# Side-chain swaps in a minibinder against a sigma-70 region 4 domain

A tryptophan stood out on the helical face of the target, a Sigma-70 region 4 type 2 protein from Cellulosilyticum, with hydrophobic and charged residues around it. The starting design was a 71-residue minibinder. All structures and binding changes here were model predictions, not experimental observations.

Target: MTIKQKLQRYANLLDQARELEYRIAEIKEHMTSVSSTNFDNMPICHGNNDKLTEALCKLKDLRDKYIELWGKVAEEELEVIDMISKLDYQEQKLIRLHYIDCKPLEEISCILGYTYRHTSRIYKRIYEKLEKMS

Starting binder: SDEVEDPFSARLVYRFRVLLRLNSDEEAIRAMFRSFSDEVLERIKRIVERFSDEFSPEELELFFEFVRARQ

Predicted starting complex, target first:
């Protein structure tokens, strides 16, 4: 597996974790909105009970998936830390911004105070360094 | 040195706090911790200790309970 493939796999796992976090938050917010609803005209409404039950079951399912994914992300992150340990701090920051924070090199340039060409040159140098270590 | 933050380790700490706040099944978390190798668990433990100021005392106690559940 190439260095780029390992970084991409890690970034994909992070993206999946973020998606689950978003879905869990969305369900929790919806449950808060439903719980504030008054039941004046429908004292026995299977729809309300079924909706809350479905939300709780979905929430449990997503939490279980998040736990499993969390363990995989942790293991991959430790491998990434080992892989990039020989890079200097700015090179590691660039990798974090690009793969973890999902920022394009143009935006990273602005953040770091570099020209795009300088950022691209650093990016290429990172892969050359990592390839030499393999 | 001691002021230089590992840009990746802080993310692991953040995600662990998210895990705790989701009201996840504690037995499922214990099972996950049991699946880690000794090396992985020790490295995670060192990261949490290094960032211990990011956690409440209750969160730290819960983390170390999960570590002990493996033993």
């Amino acid at each position: 597996m190439t260095i780029k493939q390992k970084l991409q796999r890690y970034a994909n796992l992070l993206d999946q974790a973020r998606e689950l976090e978003y879905r869990i938050a969305e369900i929790k917010e919806h449950m808060t909105s439903v719980s504030s609803t008054n039941f004046d005209n429908m004292p026995i409404c299977h729809g309300n009970n079924d909706k809350l039950t479905e939300a709780l079951c979905k929430l449990k399912d997503l939490r279980d998936k998040y736990i499993e994914l969390w363990g995989k992300v942790a293991e991959e992150e430790l491998e990434v830390i080992d892989m990039i340990s020989k890079l200097d701090y700015q090179e590691q920051k660039l990798i974090r911004l690009h793969y973890i924070d999902c920022k394009p090199l143009e935006e990273i340039s602005c953040i770091l105070g570099y020209t795009y060409r300088h950022t691209s040159r650093i990016y290429k140098r990172i892969y050359e360094k990592l390839e030499k270590m393999s | 040195s001691d002021e230089v933050e590992d840009p990746f380790s802080a993310r692991l700490v953040y995600r662990f706090r998210v895990l705790l706040r989701l009201n996840s099944d504690e037995e499922a978390i214990r099972a996950m911790f049991r699946s880690f190798s000794d090396e992985v668990l020790e490295r995670i433990k060192r990261i949490v200790e290094r960032f211990s100021d990011e956690f409440s005392p209750e969160e730290l106690e819960l983390f170390f309970e999960f570590v002990r559940a493996r033993q």

Binder helix 1 ran along the site, placing F8 among nonpolar target side chains and R15, F16 and L19 around the target's tryptophan, W70. Helices 2 and 3 and the loop between them covered the target from I67 to D82. Each step made several binder swaps in the parent sequence, the best design so far, and was compared with it.

## Step 1: F8Q/S24F

Predicted affinity decreased. F8 had nestled among the target's Y10, V80, I81, I84, R96 and I100. Glutamine hydrogen-bonded to Y10 but let go of V80 and I84. The loop residue F24 gained packing on target R63, Y66 and I67, perhaps too little to offset a polar group in a greasy patch.

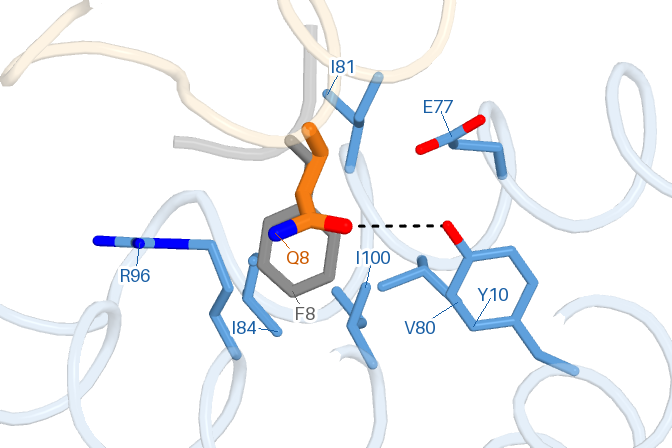
F8Q beside target Y10, V80, I81 and I84, with the old side chain gray, the new one orange and target residues blue. Only one of the repeated predictions is pictured each time, with dashes for its possible hydrogen bonds; the text counts only contacts that most of the models share.

## Step 2: E5K/S24D/M32H

Computed binding was about unchanged, and the parent sequence stayed. Position 5 remained off the target, D24 formed a salt bridge with target R63, and H32 kept methionine's contacts with target I67, W70 and G71. Binder R15 lost its backbone hydrogen bond to W70, so gains and losses may have cancelled.

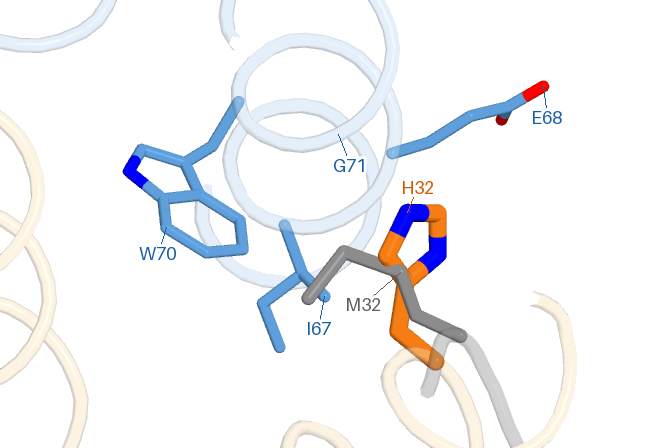
M32H near target I67, W70 and G71.

## Step 3: F16Y/L19A/V40S

This variant ranked far lower, with no reliable placement on the target. F16 and L19 had both leaned on target W70, L19 also on Y66 and I67, and V40 on E75 and L78. Shrinking two hydrophobic side chains probably removed needed packing.

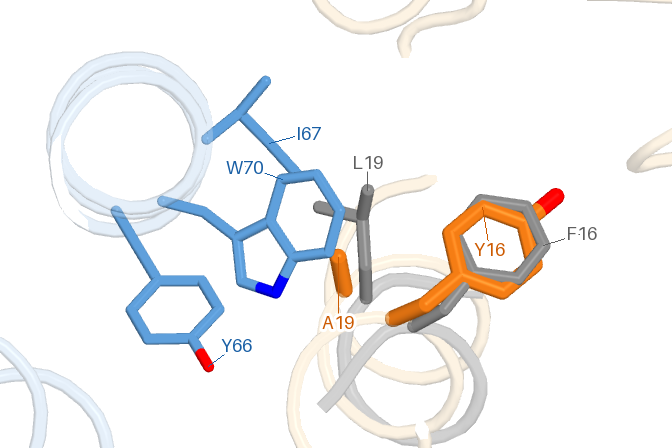
L19A and F16Y near target Y66, I67 and W70.

## Step 4: N23G/V40T

The result was a poorer predicted binder. G23 gave up a faint contact with target R63, and T40 only grazed E75 and L78, where valine had packed. Glycine may have loosened the end of helix 1, and threonine's hydroxyl likely suited the target's leucine less than a methyl group.

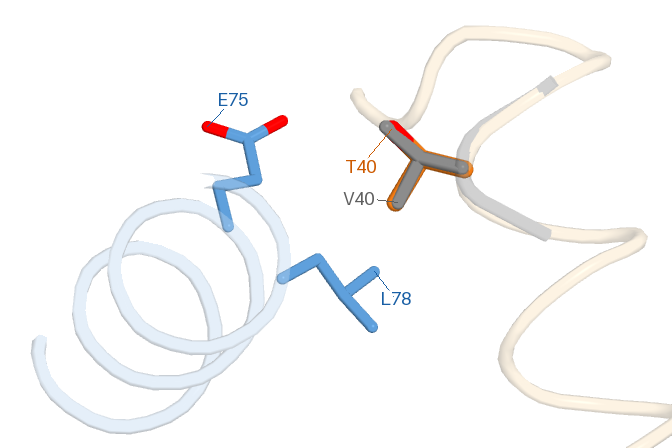
V40T beside target E75 and L78.

## Step 5: R11E/N23A/M32N

Predicted affinity held roughly level, and none of these swaps was kept. Reversing the charge at position 11 traded a salt bridge with target D101 for one with target R18. A23 made no lasting contact, while N32 left target G71 and hydrogen-bonded to the backbone of I67. Contacts seemed to be exchanged without net benefit.

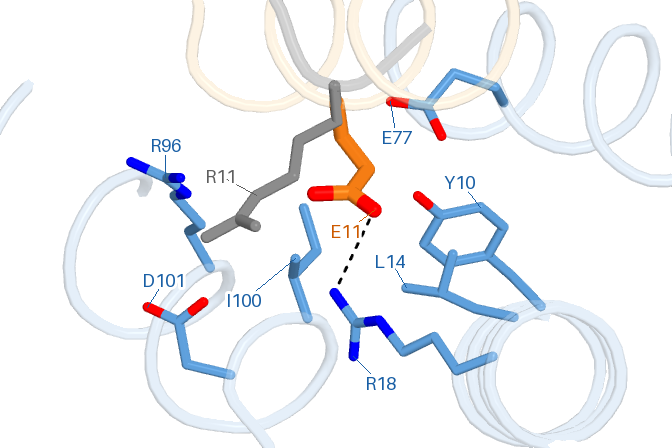
R11E among target L14, R18, I100 and D101.

## Step 6: F8G/A28I/F36Q

Computed binding went down sharply, and the model could not settle on a complex. Glycine removed the ring near target I81 and I100, glutamine replaced the one against W70, G71 and E75, and isoleucine added bulk near I67. Losing both aromatic contacts was a plausible cause.

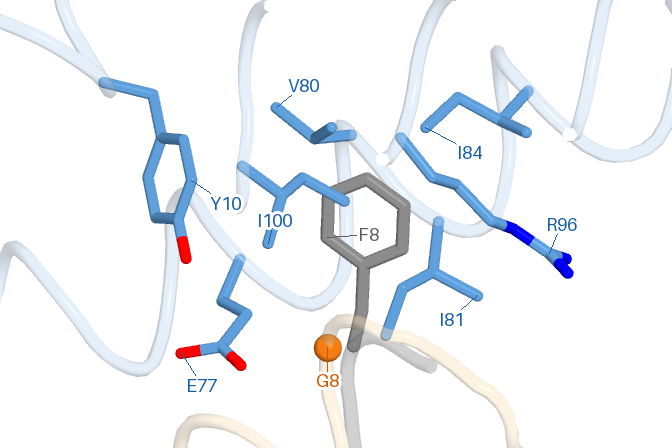
F8G near target Y10, I81, I84 and I100.

## Step 7: R15K/A28I/M32I

Predicted binding was weaker. K15 kept the salt bridge to target E77 but lost L14 and the backbone hydrogen bond to W70, and I32 no longer reached G71. I28 packed on target R63, Y66 and I67 while binder L19 came away from the latter two, suggesting that the new bulk displaced it.

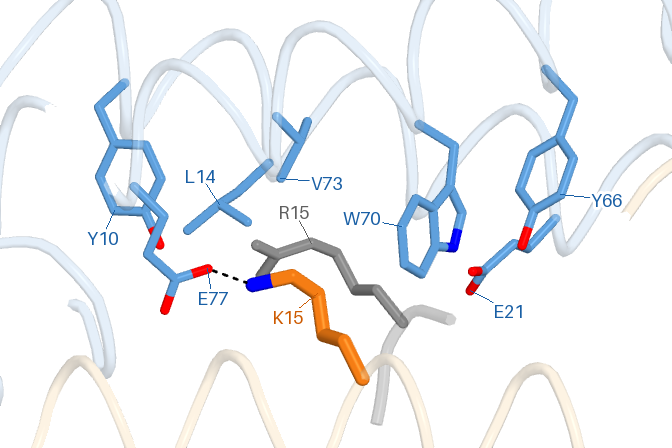
R15K near target L14, W70, V73 and E77.

## Step 8: L19Q/F36N/I47R

The variant was a much poorer predicted binder and had no convincing pose. Amides replaced two hydrophobic groups flanking target W70, and arginine replaced an isoleucine that had brushed L78. Burying polar groups on this surface was probably costly.

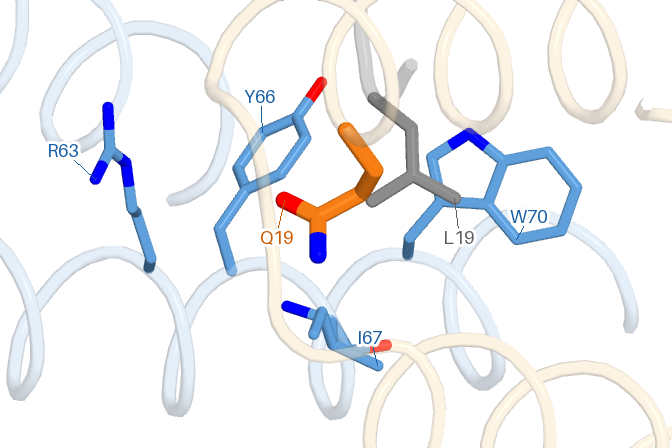
L19Q, laid onto the earlier design's pose, near target Y66, I67 and W70.

## Step 9: R11Y/L19M/R43A

Predicted affinity fell steeply, leaving the binding arrangement uncertain. The swaps removed the arginines paired with target D101 and D82 and put a flexible methionine where leucine had fitted against Y66, I67 and W70. Their separate effects could not be resolved.

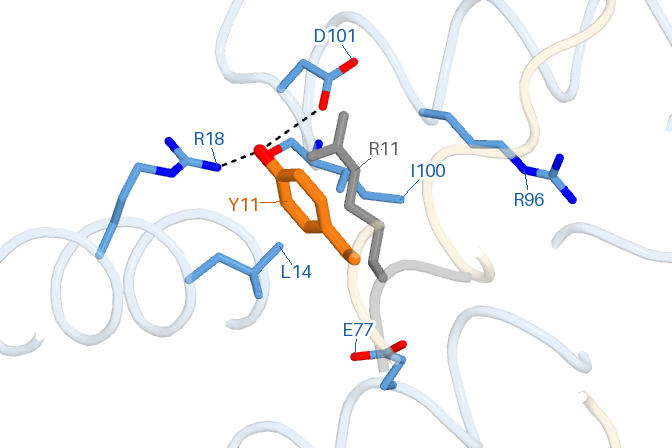
R11Y near target R96, I100 and D101.

## Step 10: V4I/V18R/N23A

This design ranked higher and became the parent sequence. The larger I4 packed on target Y89, which valine had only skimmed. Binder R18 kept valine's packing on target E21 and added a salt bridge to it, while A23 settled against R63 and I67. Each contact could have helped, though N23A had also been part of the neutral step 5.

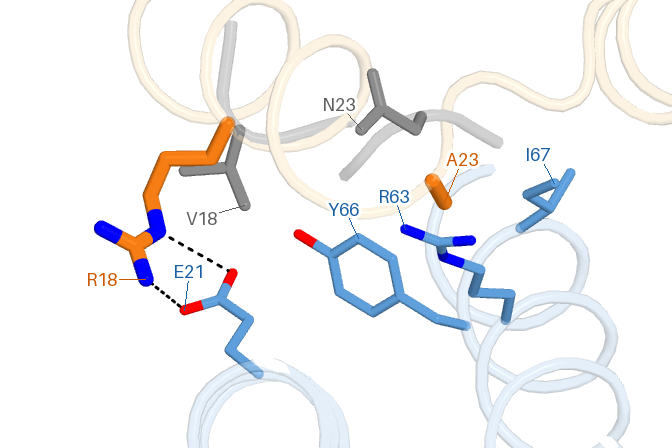
N23A and V18R near target E21, R63 and I67.

## Step 11: A23L/M32N/F36L

Predicted binding was far weaker, with no dependable pose. Leucine may have crowded target R63 and I67 at position 23, or failed to replace the ring on G71 and E75 at position 36. M32N, which removed a nonpolar contact with W70's neighborhood, had been tolerated in step 5 in different company.

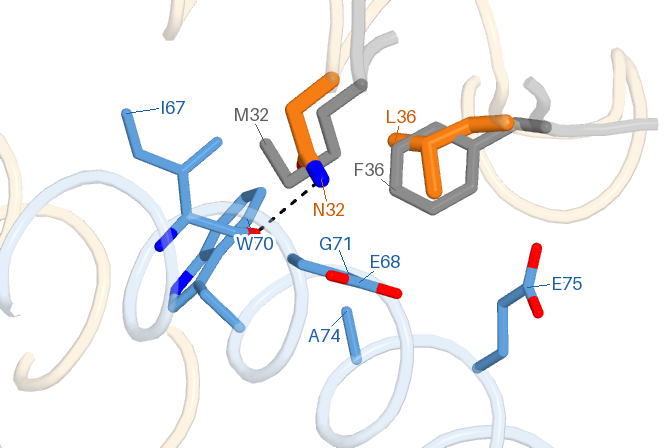
M32N and F36L along target I67, W70, G71 and E75.

## Step 12: E3S/F16Y/I29T

The design ranked much lower. Y16 stayed on target W70 and added a hydrogen bond to E77, but T29 lost I67 and S3 lost a marginal contact with Y89. The binder shifted, pulling its R15 off target V73 and its L19 off Y66. The new hydroxyl may have favored a less snug position.

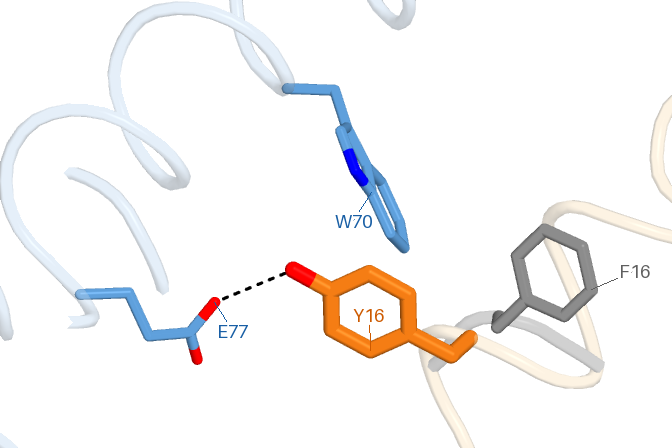
F16Y beside target W70 and E77.

## Step 13: R11E/S24E

Predicted affinity increased, and both swaps were carried forward. In this parent sequence, R11 had paired with target D101 but also lay near the like-charged R96, with which glutamate now formed a salt bridge. E24 bridged target K28 and R63, where serine had made no stable contact. Better charge matching was the likely explanation, although R11E had brought no net gain with its partners in step 5.

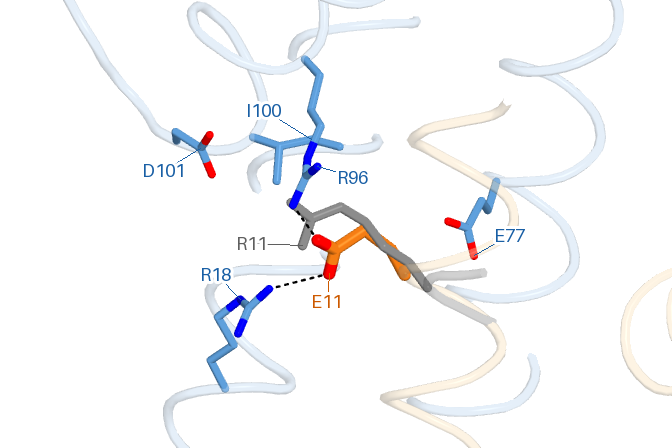
R11E near target R96, I100 and D101.

## Step 14: E5I/F8I

The pair gave a better predicted binder and was adopted. I8 held target E77, I81, I84, R96 and I100 but gave up Y10, V80 and I95. I5 made light contact with target Y89, and binder P7 gained Y89 and K93. A smaller, still hydrophobic residue at position 8 may have let the start of helix 1 sit closer.

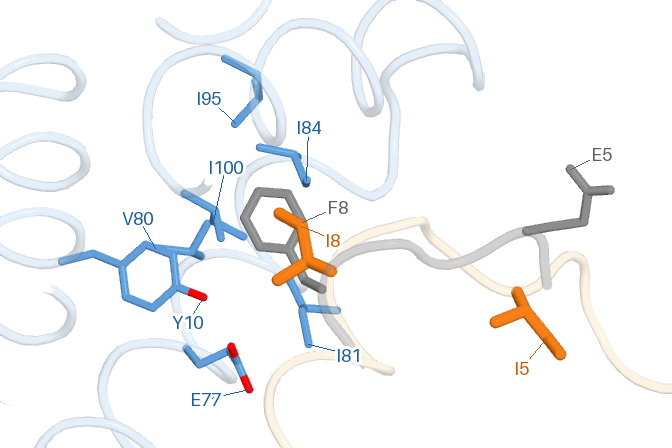
F8I and E5I with target Y10, I81, I84 and I100.

## Step 15: D2N/P7E/S37P

Computed binding went up, making this the new parent sequence. E7 exchanged proline's packing for a salt bridge with target R96, while binder I4 covered Y89, Q92 and K93. N2 stayed clear of the target and P37 just reached E75, so the rearrangement around positions 4 and 7 seemed the likelier source of the gain.

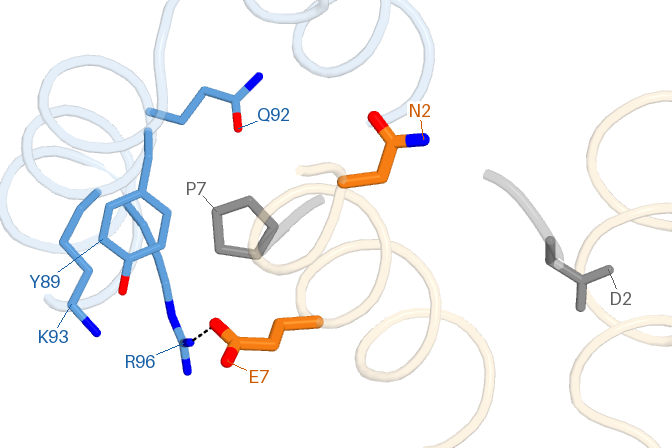
P7E and D2N with target Y89, Q92, K93 and R96.

## Step 16: L12T/P37V/R43I

Predicted affinity decreased greatly, and no trustworthy complex emerged. L12 and P37 had made only glancing contacts, whereas R43 had packed on target L78 and paired with D82. Isoleucine could not supply that charge, though the other swaps might also have disturbed the binder's fold.

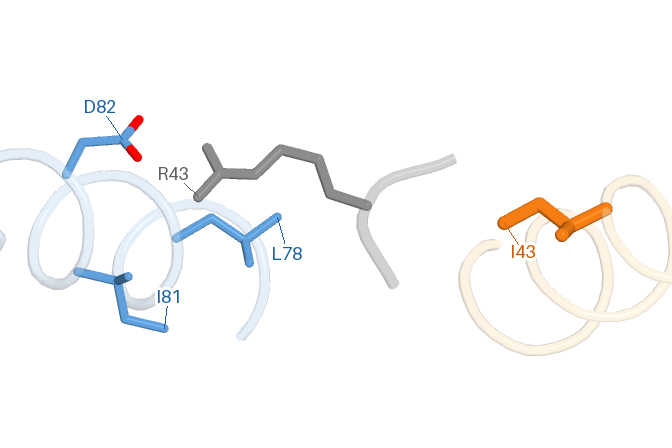
R43I, laid onto the earlier design's pose, near target L78, I81 and D82.

## Step 17: I5Y/E7K/L22M

Computed binding went down a long way. K7 turned the salt bridge with target R96 into a meeting of positive charges. Y5 packed on target I81 instead of I84 and S85, and M22 kept E21, I24 and A25 but lost Y66. Repulsion and looser packing may both have contributed.

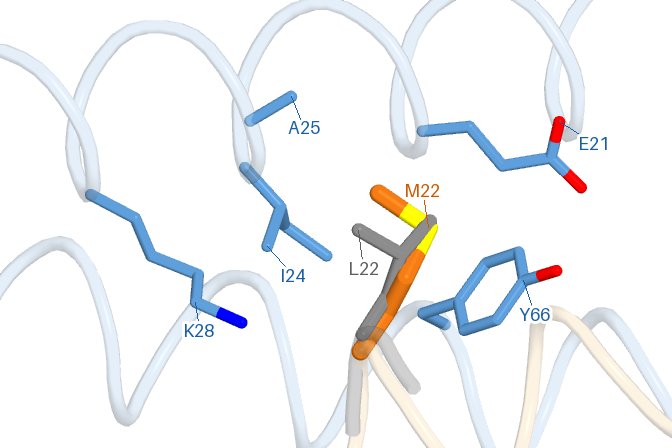
L22M near target E21, I24, A25 and Y66.

## The resulting design

The best design came from step 15 and carried D2N/V4I/E5I/P7E/F8I/R11E/V18R/N23A/S24E/S37P. It ranked far higher than the start, with a confidently modelled interface.

Final binder: SNEIIDEISAELVYRFRRLLRLAEDEEAIRAMFRSFPDEVLERIKRIVERFSDEFSPEELELFFEFVRARQ

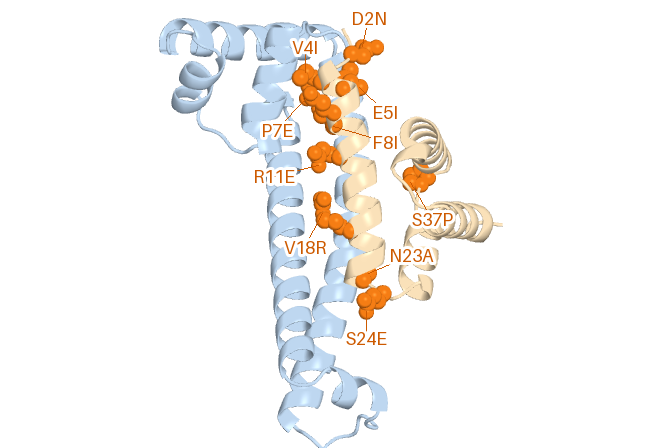
The whole final complex, with the target pale blue, the binder pale orange and side chains that differ from the start as orange spheres.

## What this target wants from a binder

The predictions favored a hydrophobic center: binder F16, L19, I29 and M32 over target I67 and W70, with L22, F36 and V40 extending the packing to either side. At the start of helix 1, they favored isoleucines at positions 4, 5 and 8, facing target Y89, I84 and I81 respectively.

Around this center, they favored complementary charges. Binder R15, R18 and R43 met target E77, E21 and D82, while binder E7 met R96 and E24 met K28 and R63. E11 was also retained, though it had no steady contact in the final model.

The predictions argued against polar or tiny residues at positions 8, 19, 36 and 40, tyrosine at 16, bulk at 23 or 28, loss of R43 and positive charge near target R96. Because swaps always came in groups, these preferences remained inferences, and extra contacts alone did not guarantee stronger predicted binding.